Substitutions in a Minibinder Against a Streptococcal LysR Regulator

The target is a LysR family transcriptional regulator from Streptococcus.

Target sequence: MLKQIKYFQSVVEENSFTKAADSHFISQSAISQQIRSLEAELGVTLLTRKNRGFELTEAGRYFYEKSLALVADFDALCQETQAIANQQAAQLSVGYLYSYEGSEIQEAIASFASQFPDVALTVKTGTHDQLYDDLRFGKIDLVINDQRRAFSTDYENLVLTDLPLYVAFAAFNPHTKEEVLAIENSLDKPLILVADSQQEETERAYYRDYIGFSGDMQFAPNATEAKMSVVANRGYLPLEFGKGASLPPTLSCRPIYKQRKPILRRMCAFWKKDNSGYYVETMAELLAKAFQQN

Starting minibinder: MKKIKEDMDFGEMREQLKEMAKEAEDDPELREIIDEILELIESGDPEYHEDISRLANALNALIDGEGDIEYVKRLLKRVRRKRR

In silico complex, binder last:
């Protein structure tokens, strides 16, 4: 059953039976049969066929979301069991926005690593939705993310700072002659955004409906390709700038204003209340100190 | 009239509120709250994130028939002071 649940998760995450089957080194027909077997054991349908692909049922969406936490709990049990048997060091995982530029997070990470050299510290970057999902489903212990929704009582919600929103663009772009960019004015090229394919519509809607950008938006598959598109003057990349931020000489940046005020991103540290512990809380304290530098 | 869900991001909330505004053409109390939330969201200013949350909860309560209009008036008055 656990293996069949992982197959189901892969199909949902890849939005493709073929891609999920490839990642597990089995045939498409085999993964399809395993998911049907899971549905038979549950006595419910999780996926429905449509003309070109599949859809999650309401039960399938619920099962997917809850099964992520279940698999994460099982993986944690296995890791803790191995750590006891092998006397291995504790672990902490941290994620932060790919679009953040600054020294505060690096300072907190360096301080933690120097104080706890025996803790297996892993650090990754991600998009807003990747970090939100990774935290929600227990794949990461603490994330530094922008606030896009009301705070939930399921999390510790530590406000770190409000950062001005910038756009980066090619250093030869004529906008380098302006001190600020107003969101009300048309940009001559699209915003370049990063999102997983399933999350593009959510990211587009956020920039359209909350930020208020009315122009074109295009998506790069990752931050590296997004930055290269910007170097080539193909568009504008939103960034959050913290202390000591700098860009390579091929790029320039300017703050974005709305209604004659800078657009601000509220940066927070989030972790689950039921995953609070000494290392998570120590990292949160180090982050708070790093962002409090006057 | 559909209510604002707890897990909506502010962009999703804006789109829901625009639909609710169409449905509230004949209800000036509901319309005033909806318009204020829309203005706060459109400002893009994190200073108003808690105000947006409180007004959304107040709006949901009014839709359920359990709302307190004097509480809503106090919320609106406080928000307007912040914005001046």
């Amino acid at each position: 059953m656990l293996k069949q649940i992982k197959y189901f998760q892969s199909v949902v995450e890849e939005n493709s039976f073929t891609k999920a089957a490839d990642s597990h080194f089995i045939s498409q027909s085999a993964i399809s049969q395993q998911i049907r077997s899971l549905e038979a054991e549950l006595g419910v349908t999780l996926l429905t066929r449509k003309n070109r692909g599949f859809e999650l049922t309401e039960a399938g969406r619920y099962f997917y979301e809850k099964s992520l936490a279940l698999v994460a709990d099982f993986d944690a049990l296995c890791q803790e069991t191995q750590a006891i048997a092998n006397q291995q060091a504790a672990q902490l995982s941290v994620g932060y926005l790919y679009s953040y530029e600054g020294s505060e997070i690096q300072e907190a990470i360096a301080s933690f690593a120097s104080q706890f050299p025996d803790v297996a510290l892993t650090v990754k970057t991600g998009t807003h939705d990747q970090l939100y999902d990774d935290l929600r489903f227990g794949k990461i212990d603490l994330v530094i993310n922008d606030q896009r929704r009301a705070f939930s009582t399921d999390y510790e919600n530590l406000v770190l700072t409000d950062l001005p929103l910038y756009v980066a663009f090619a250093a030869f772009n004529p906008h380098t002659k302006e001190e600020v960019l107003a969101i009300e004015n048309s940009l001559d090229k699209p915003l370049i955004l990063v999102a997983d394919s399933q999350q593009e519509e959510t990211e587009r809607a956020y920039y359209r409906d909350y930020i208020g950008f009315s122009g074109d938006m295009q998506f790069a598959p990752n931050a590296t390709e997004a930055k290269m598109s910007v170097v080539a003057n193909r568009g504008y990349l939103p960034l959050e700038f913290g202390k000591g931020a700098s860009l390579p000489p091929t790029l320039s940046c300017r703050p974005i204003y709305k209604q004659r005020k800078p657009i601000l991103r509220r940066m927070c540290a989030f972790w689950k209340k039921d995953n609070s512990g000494y290392y998570v809380e120590t990292m949160a304290e180090l982050l708070a100190k790093a962002f409090q530098q006057n | 009239m559909k209510k604002i869900k707890e897990d909506m991001d502010f962009g999703e909330m804006r789109e829901q509120l625009k639909e609710m505004a169409k449905e509230a053409e004949d209800d000036p109390e509901l319309r005033e709250i909806i318009d204020e939330i829309l203005e706060l969201i459109e400002s893009g200013d994190p200073e108003y994130h808690e105000d947006i949350s409180r007004l959304a909860n107040a709006l949901n309560a009014l839709i359920d028939g359990e709302g307190d209009i004097e509480y809503v008036k106090r919320l609106l008055k406080r928000v307007r002071r912040k914005r001046r």

All structures and outcomes here come from computational prediction, and none is measured in an assay.

The first trial makes H49L in the binder's third helix, where histidine lies against target Q147 and hydrogen-bonds to it and to target Y210. With this substitution, the binder's hold is predicted to loosen. The variant cannot be placed reliably, but the likely cause is that leucine can form neither hydrogen bond.

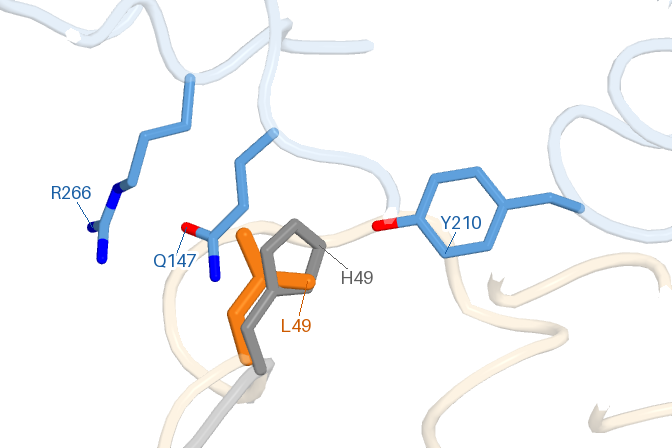
H49L with target Q147, Y210 and R266, showing the old side chain in gray, the new one in orange and target residues in blue. Only one of the repeated predictions is pictured each time, with dashes for its possible hydrogen bonds; a bond that most other predictions lack is treated as absent in the text.

P46V, in the same helix, replaces a proline that rests against target D162, L264 and R266 and hydrogen-bonds through its backbone to R266. In predicted binding, it is neither a gain nor a loss, and the starting design is kept. Valine gives up D162 but retains the other contacts, suggesting that another compact nonpolar residue can serve here.

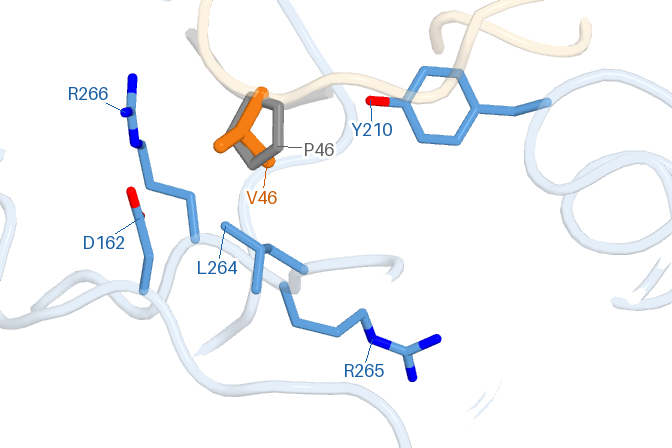
P46V with target D162, Y210, L264, R265 and R266.

F10M alters the binder's first helix, where phenylalanine nestles against target R148, R149 and Y210 and shares a backbone hydrogen bond with R148. Modelled recognition of the target is far poorer, and no dependable pose emerges. A flexible methionine probably cannot replace the flat face that a ring offers to arginine and tyrosine side chains.

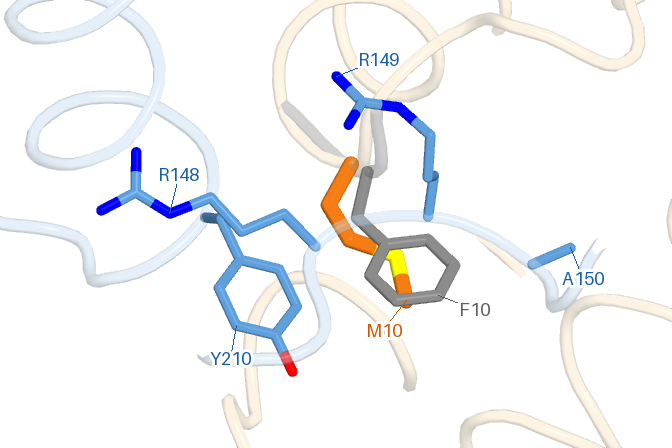
F10M laid onto the earlier design's pose, with target R148, R149, A150 and Y210.

F10Y adds a hydroxyl to that same ring beside target R148, R149 and Y210. It is expected to weaken binding, though less than methionine does. The pose is again uncertain; the ring may preserve some of the fit, while the hydroxyl may lack room or a partner.

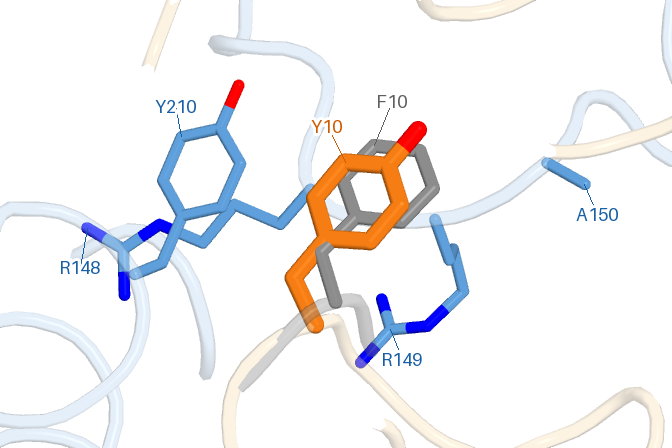
F10Y laid onto the earlier design's pose, with target R148, R149, A150 and Y210.

P46R puts a long, charged side chain in place of the proline against target D162, L264 and R266. The predicted hold loosens greatly, leaving no trustworthy placement. Since valine is tolerated, the problem is probably arginine's bulk or its positive charge near target R266.

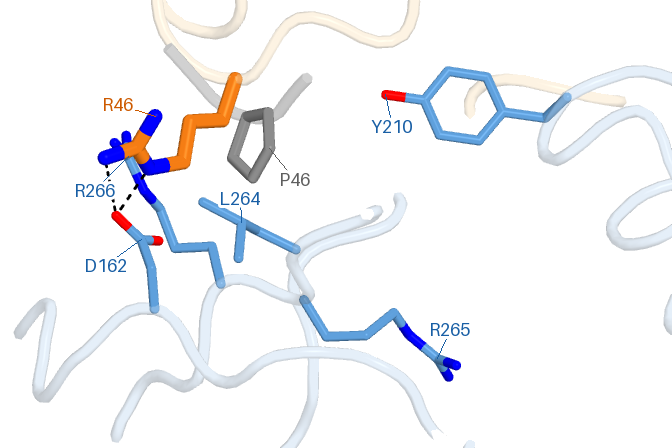
P46R with target D162, Y210, L264, R265 and R266.

G11P changes a glycine in the first helix that only grazes target D209 and Y210. In predicted binding, it is a large improvement, and the variant becomes the best design so far. Proline settles against target A205 and Y206, and the pose shifts. Binder E6 gains contact with target F151 and T153, including a hydrogen bond to T153, while binder I41 leaves target Y210. Proline probably both supplies nonpolar surface and stiffens the start of the helix, although the shift may also contribute. Subsequent trials carry G11P.

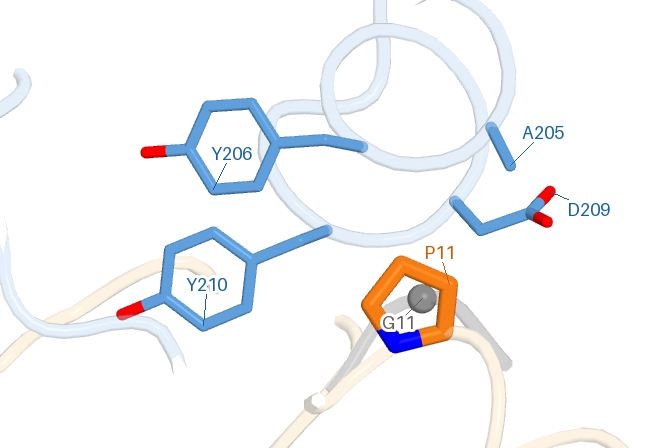
G11P with target A205, Y206, D209 and Y210.

E47D shortens a glutamate in the third helix that just reaches target R266. Modelled recognition stays about the same, and the substitution is not kept. Aspartate forms a salt bridge with R266 but also comes close to the negative target D162, so attraction and repulsion may cancel.

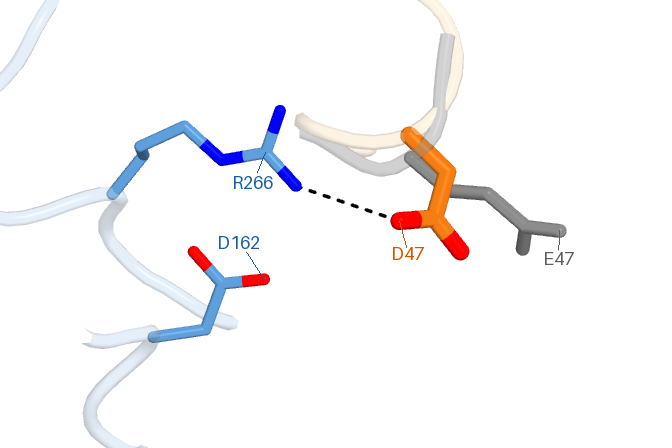
E47D with target D162 and R266.

E6I, in the binder's N-terminal loop, removes the glutamate that touches target F151 and T153 and hydrogen-bonds to T153. It is expected to weaken binding greatly. Isoleucine only brushes target A150, and binder S53 loses its contact with that alanine. The site seems to need a polar group, which isoleucine lacks.

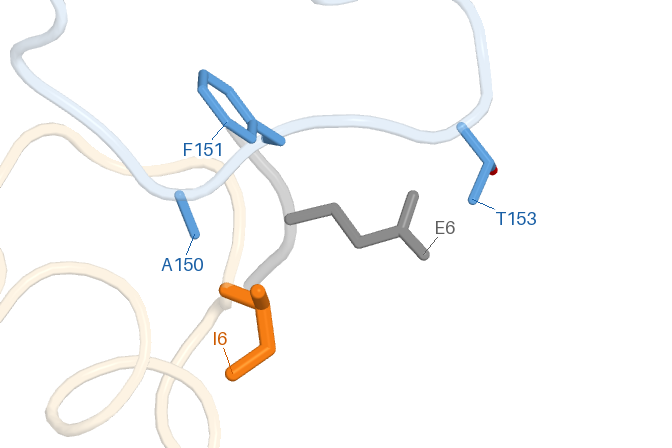
E6I with target A150, F151 and T153.

I4M, in the same loop, replaces an isoleucine that leans on target F151. The hold is predicted to loosen. Methionine makes only glancing contact with F151, and a new contact between binder M13 and target A150 does not compensate. The stiffer, branched isoleucine probably fits the aromatic ring better.

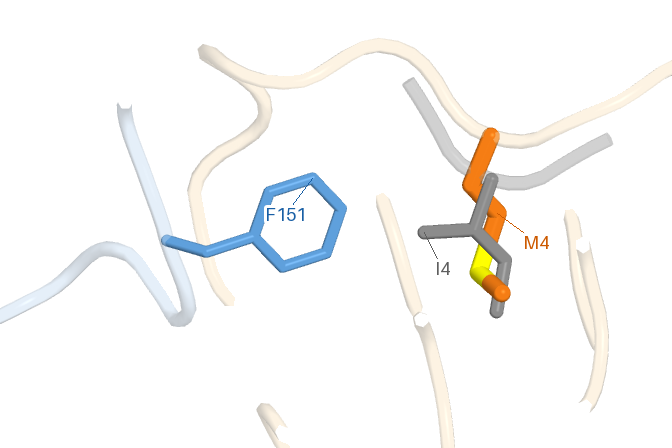
I4M with target F151.

G44D affects the loop between the binder's second and third helices, where glycine lightly touches target Y210, K258 and L264. In predicted binding, it is a large step backward, and the variant finds no reliable pose. Aspartate may crowd this close approach, or the turn may need a backbone shape that glycine adopts most easily.

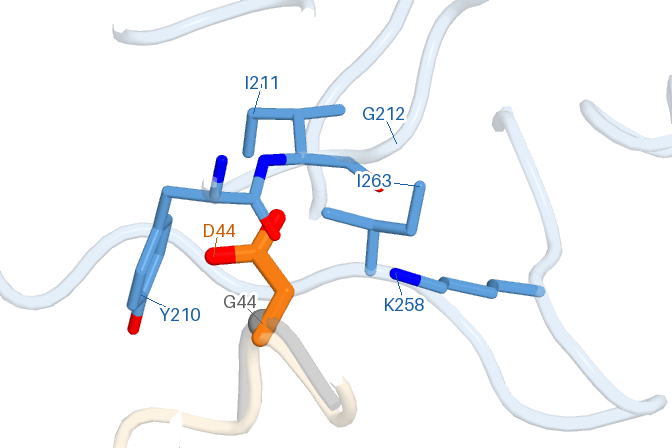
G44D laid onto the earlier design's pose, with target Y210, I211, G212, K258 and I263.

H49Q returns to the histidine that now both lies against and hydrogen-bonds to target Q147 and Y210. Modelled recognition is poorer. Glutamine bonds to Y210 and to the backbone of Q147, and binder P11 gains contact with target D209, but the close fit against Y210 is lost. Taken with H49L, this suggests that histidine's ring shape matters along with its hydrogen bonds.

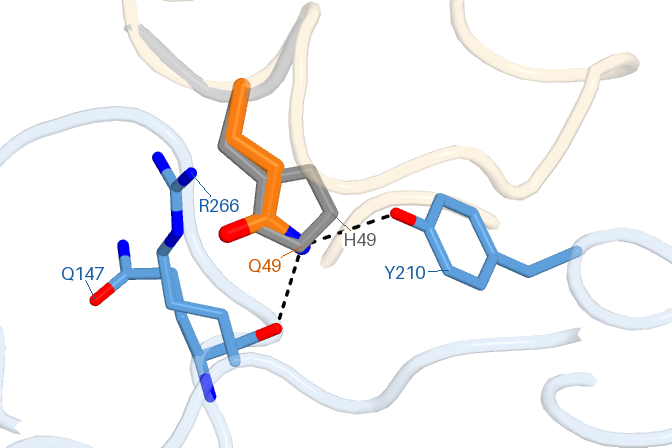
H49Q with target Q147, Y210 and R266, with the old binder laid onto the new pose.

D7H replaces a loop aspartate that hydrogen-bonds through its backbone to target R149 and sits near the like-charged target D154. It is expected to weaken binding greatly. The backbone bond survives and the like-charge pairing disappears, so the contacts do not explain the loss.

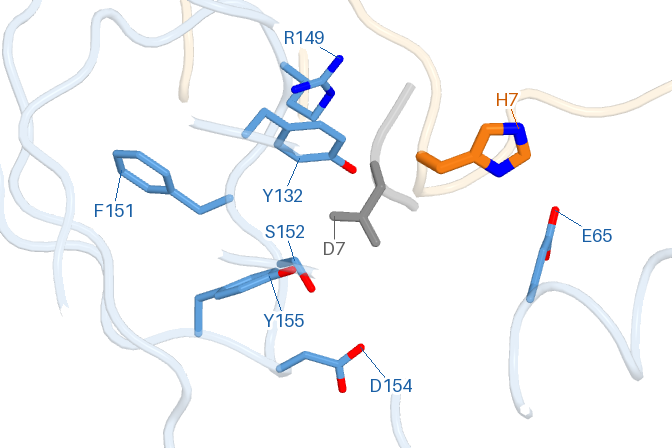
D7H with target E65, Y132, R149, F151, S152, D154 and Y155.

E6F puts an aromatic ring in place of the glutamate that meets target F151 and hydrogen-bonds to target T153. The predicted hold loosens, though less than with isoleucine. Phenylalanine also only skims target A150 and does not stack on F151. Both substitutions point to the value of a polar side chain here.

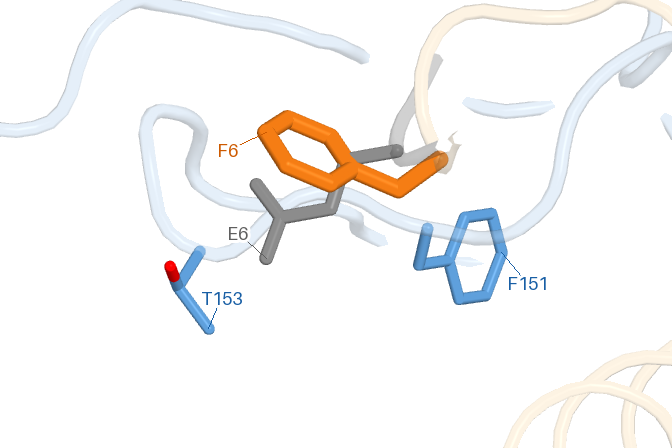
E6F with target F151 and T153.

F10L replaces the phenylalanine that, in the best design so far, contacts target R148, R149, A150 and Y210 and keeps its backbone bond with R148. In predicted binding, it is a large step backward, with no credible pose. As with methionine, hydrophobicity alone seems insufficient without the flat ring.

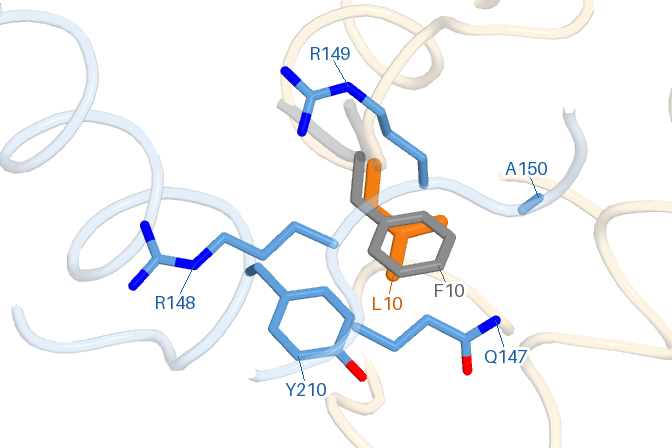
F10L laid onto the earlier design's pose, with target Q147, R148, R149, A150 and Y210.

I4K puts a charge where isoleucine meets target F151. Modelled recognition is far poorer, and the binder's placement becomes uncertain. Lysine is flexible like methionine and also costly to shield from water, which may explain the larger loss.

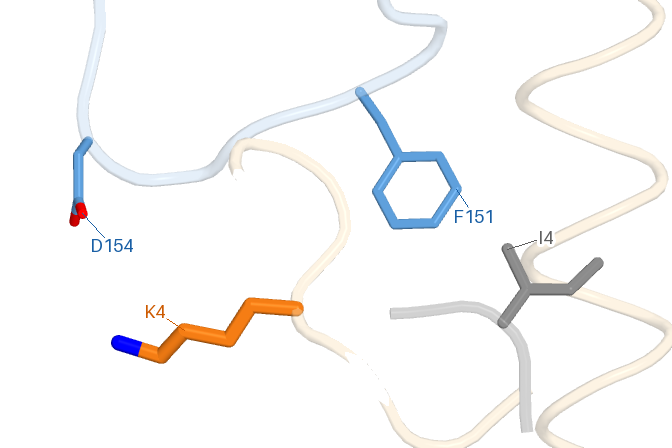
I4K laid onto the earlier design's pose, with target F151 and D154.

E42D shortens a glutamate in the second helix whose backbone hydrogen-bonds to target K258. It is expected to weaken binding. That bond remains, but binder R14 fits less closely against target D209, as does binder H49 against target Y210. The effect may be indirect, since aspartate suits a helix less well than glutamate.

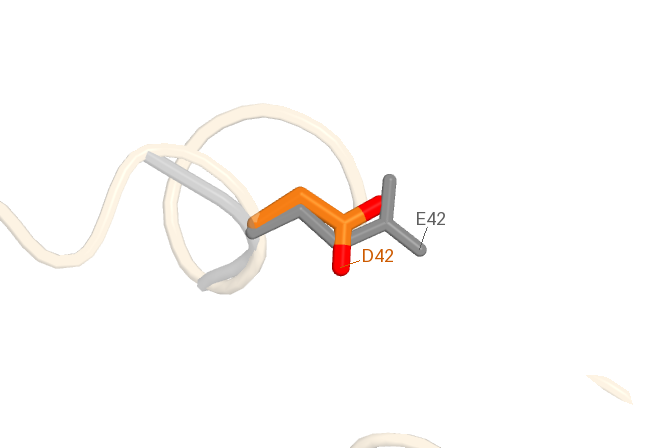
E42D, with the old binder laid onto the new pose and no target residue close enough to be drawn.

P46V is now made alongside G11P, where proline 46 contacts target L264 and R266, with its backbone bond to R266, but no longer meets target D162. The hold is predicted to tighten, and the substitution is kept. Valine preserves these contacts and adds target R265, while binder E6 gives up its earlier contacts with target F151 and T153. The same substitution was neutral in the starting design, so the pose shift from G11P may be what lets valine fit this strand better.

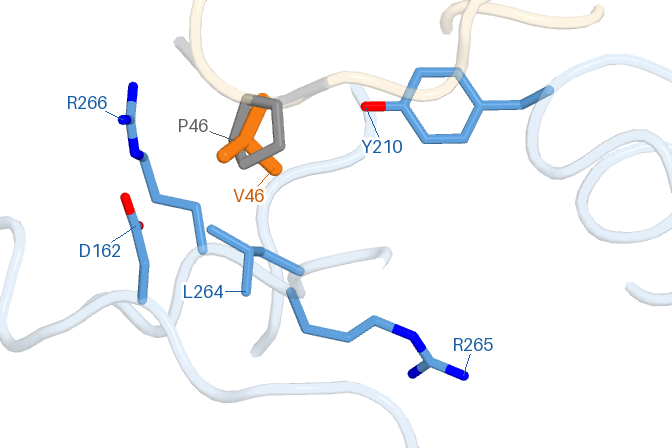
P46V with target D162, Y210, L264, R265 and R266.

The best design overall is G11P/P46V, which has a confidently modelled interface and is predicted to bind far better than the starting design. In it, binder E6 lies against target S152 and hydrogen-bonds to the backbone of T153, and binder G44 shares a backbone hydrogen bond with target Y210.

Final minibinder: MKKIKEDMDFPEMREQLKEMAKEAEDDPELREIIDEILELIESGDVEYHEDISRLANALNALIDGEGDIEYVKRLLKRVRRKRR

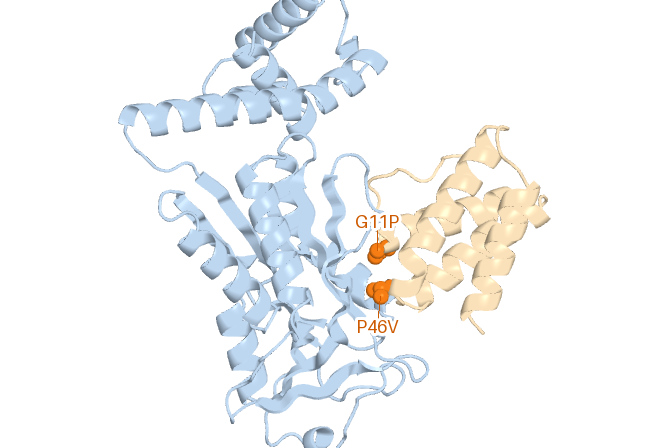
The whole final complex, with the target in pale blue, the binder in pale orange and the side chains that differ from the start as orange spheres.

For this target, the predictions favor a binder that spans three neighboring surfaces. Along the target loop from Q147 to T153, they favor phenylalanine at binder position 10, glutamate at 6, aspartate at 7 and isoleucine at 4, although I4 is not among the final design's close contacts. At the target helix from A205 to Y210, they favor proline at binder position 11, glycine at 44 and histidine at 49, which links Y210 to Q147. Binder R14 forms a salt bridge with target D209 here, but its importance is untested. At the target strand from L264 to R266, they favor a compact nonpolar residue at binder position 46, preferably valine once P11 is present. Glutamate is preferred at binder position 42, while 47 accepts either acidic residue.

The predictions disfavor removing or hydroxylating the ring of binder F10, exchanging H49 for leucine or glutamine, and putting nonpolar side chains at binder position 6 or flexible ones at 4. Histidine at 7, aspartate at 44 and arginine at 46 are also predicted to be costly.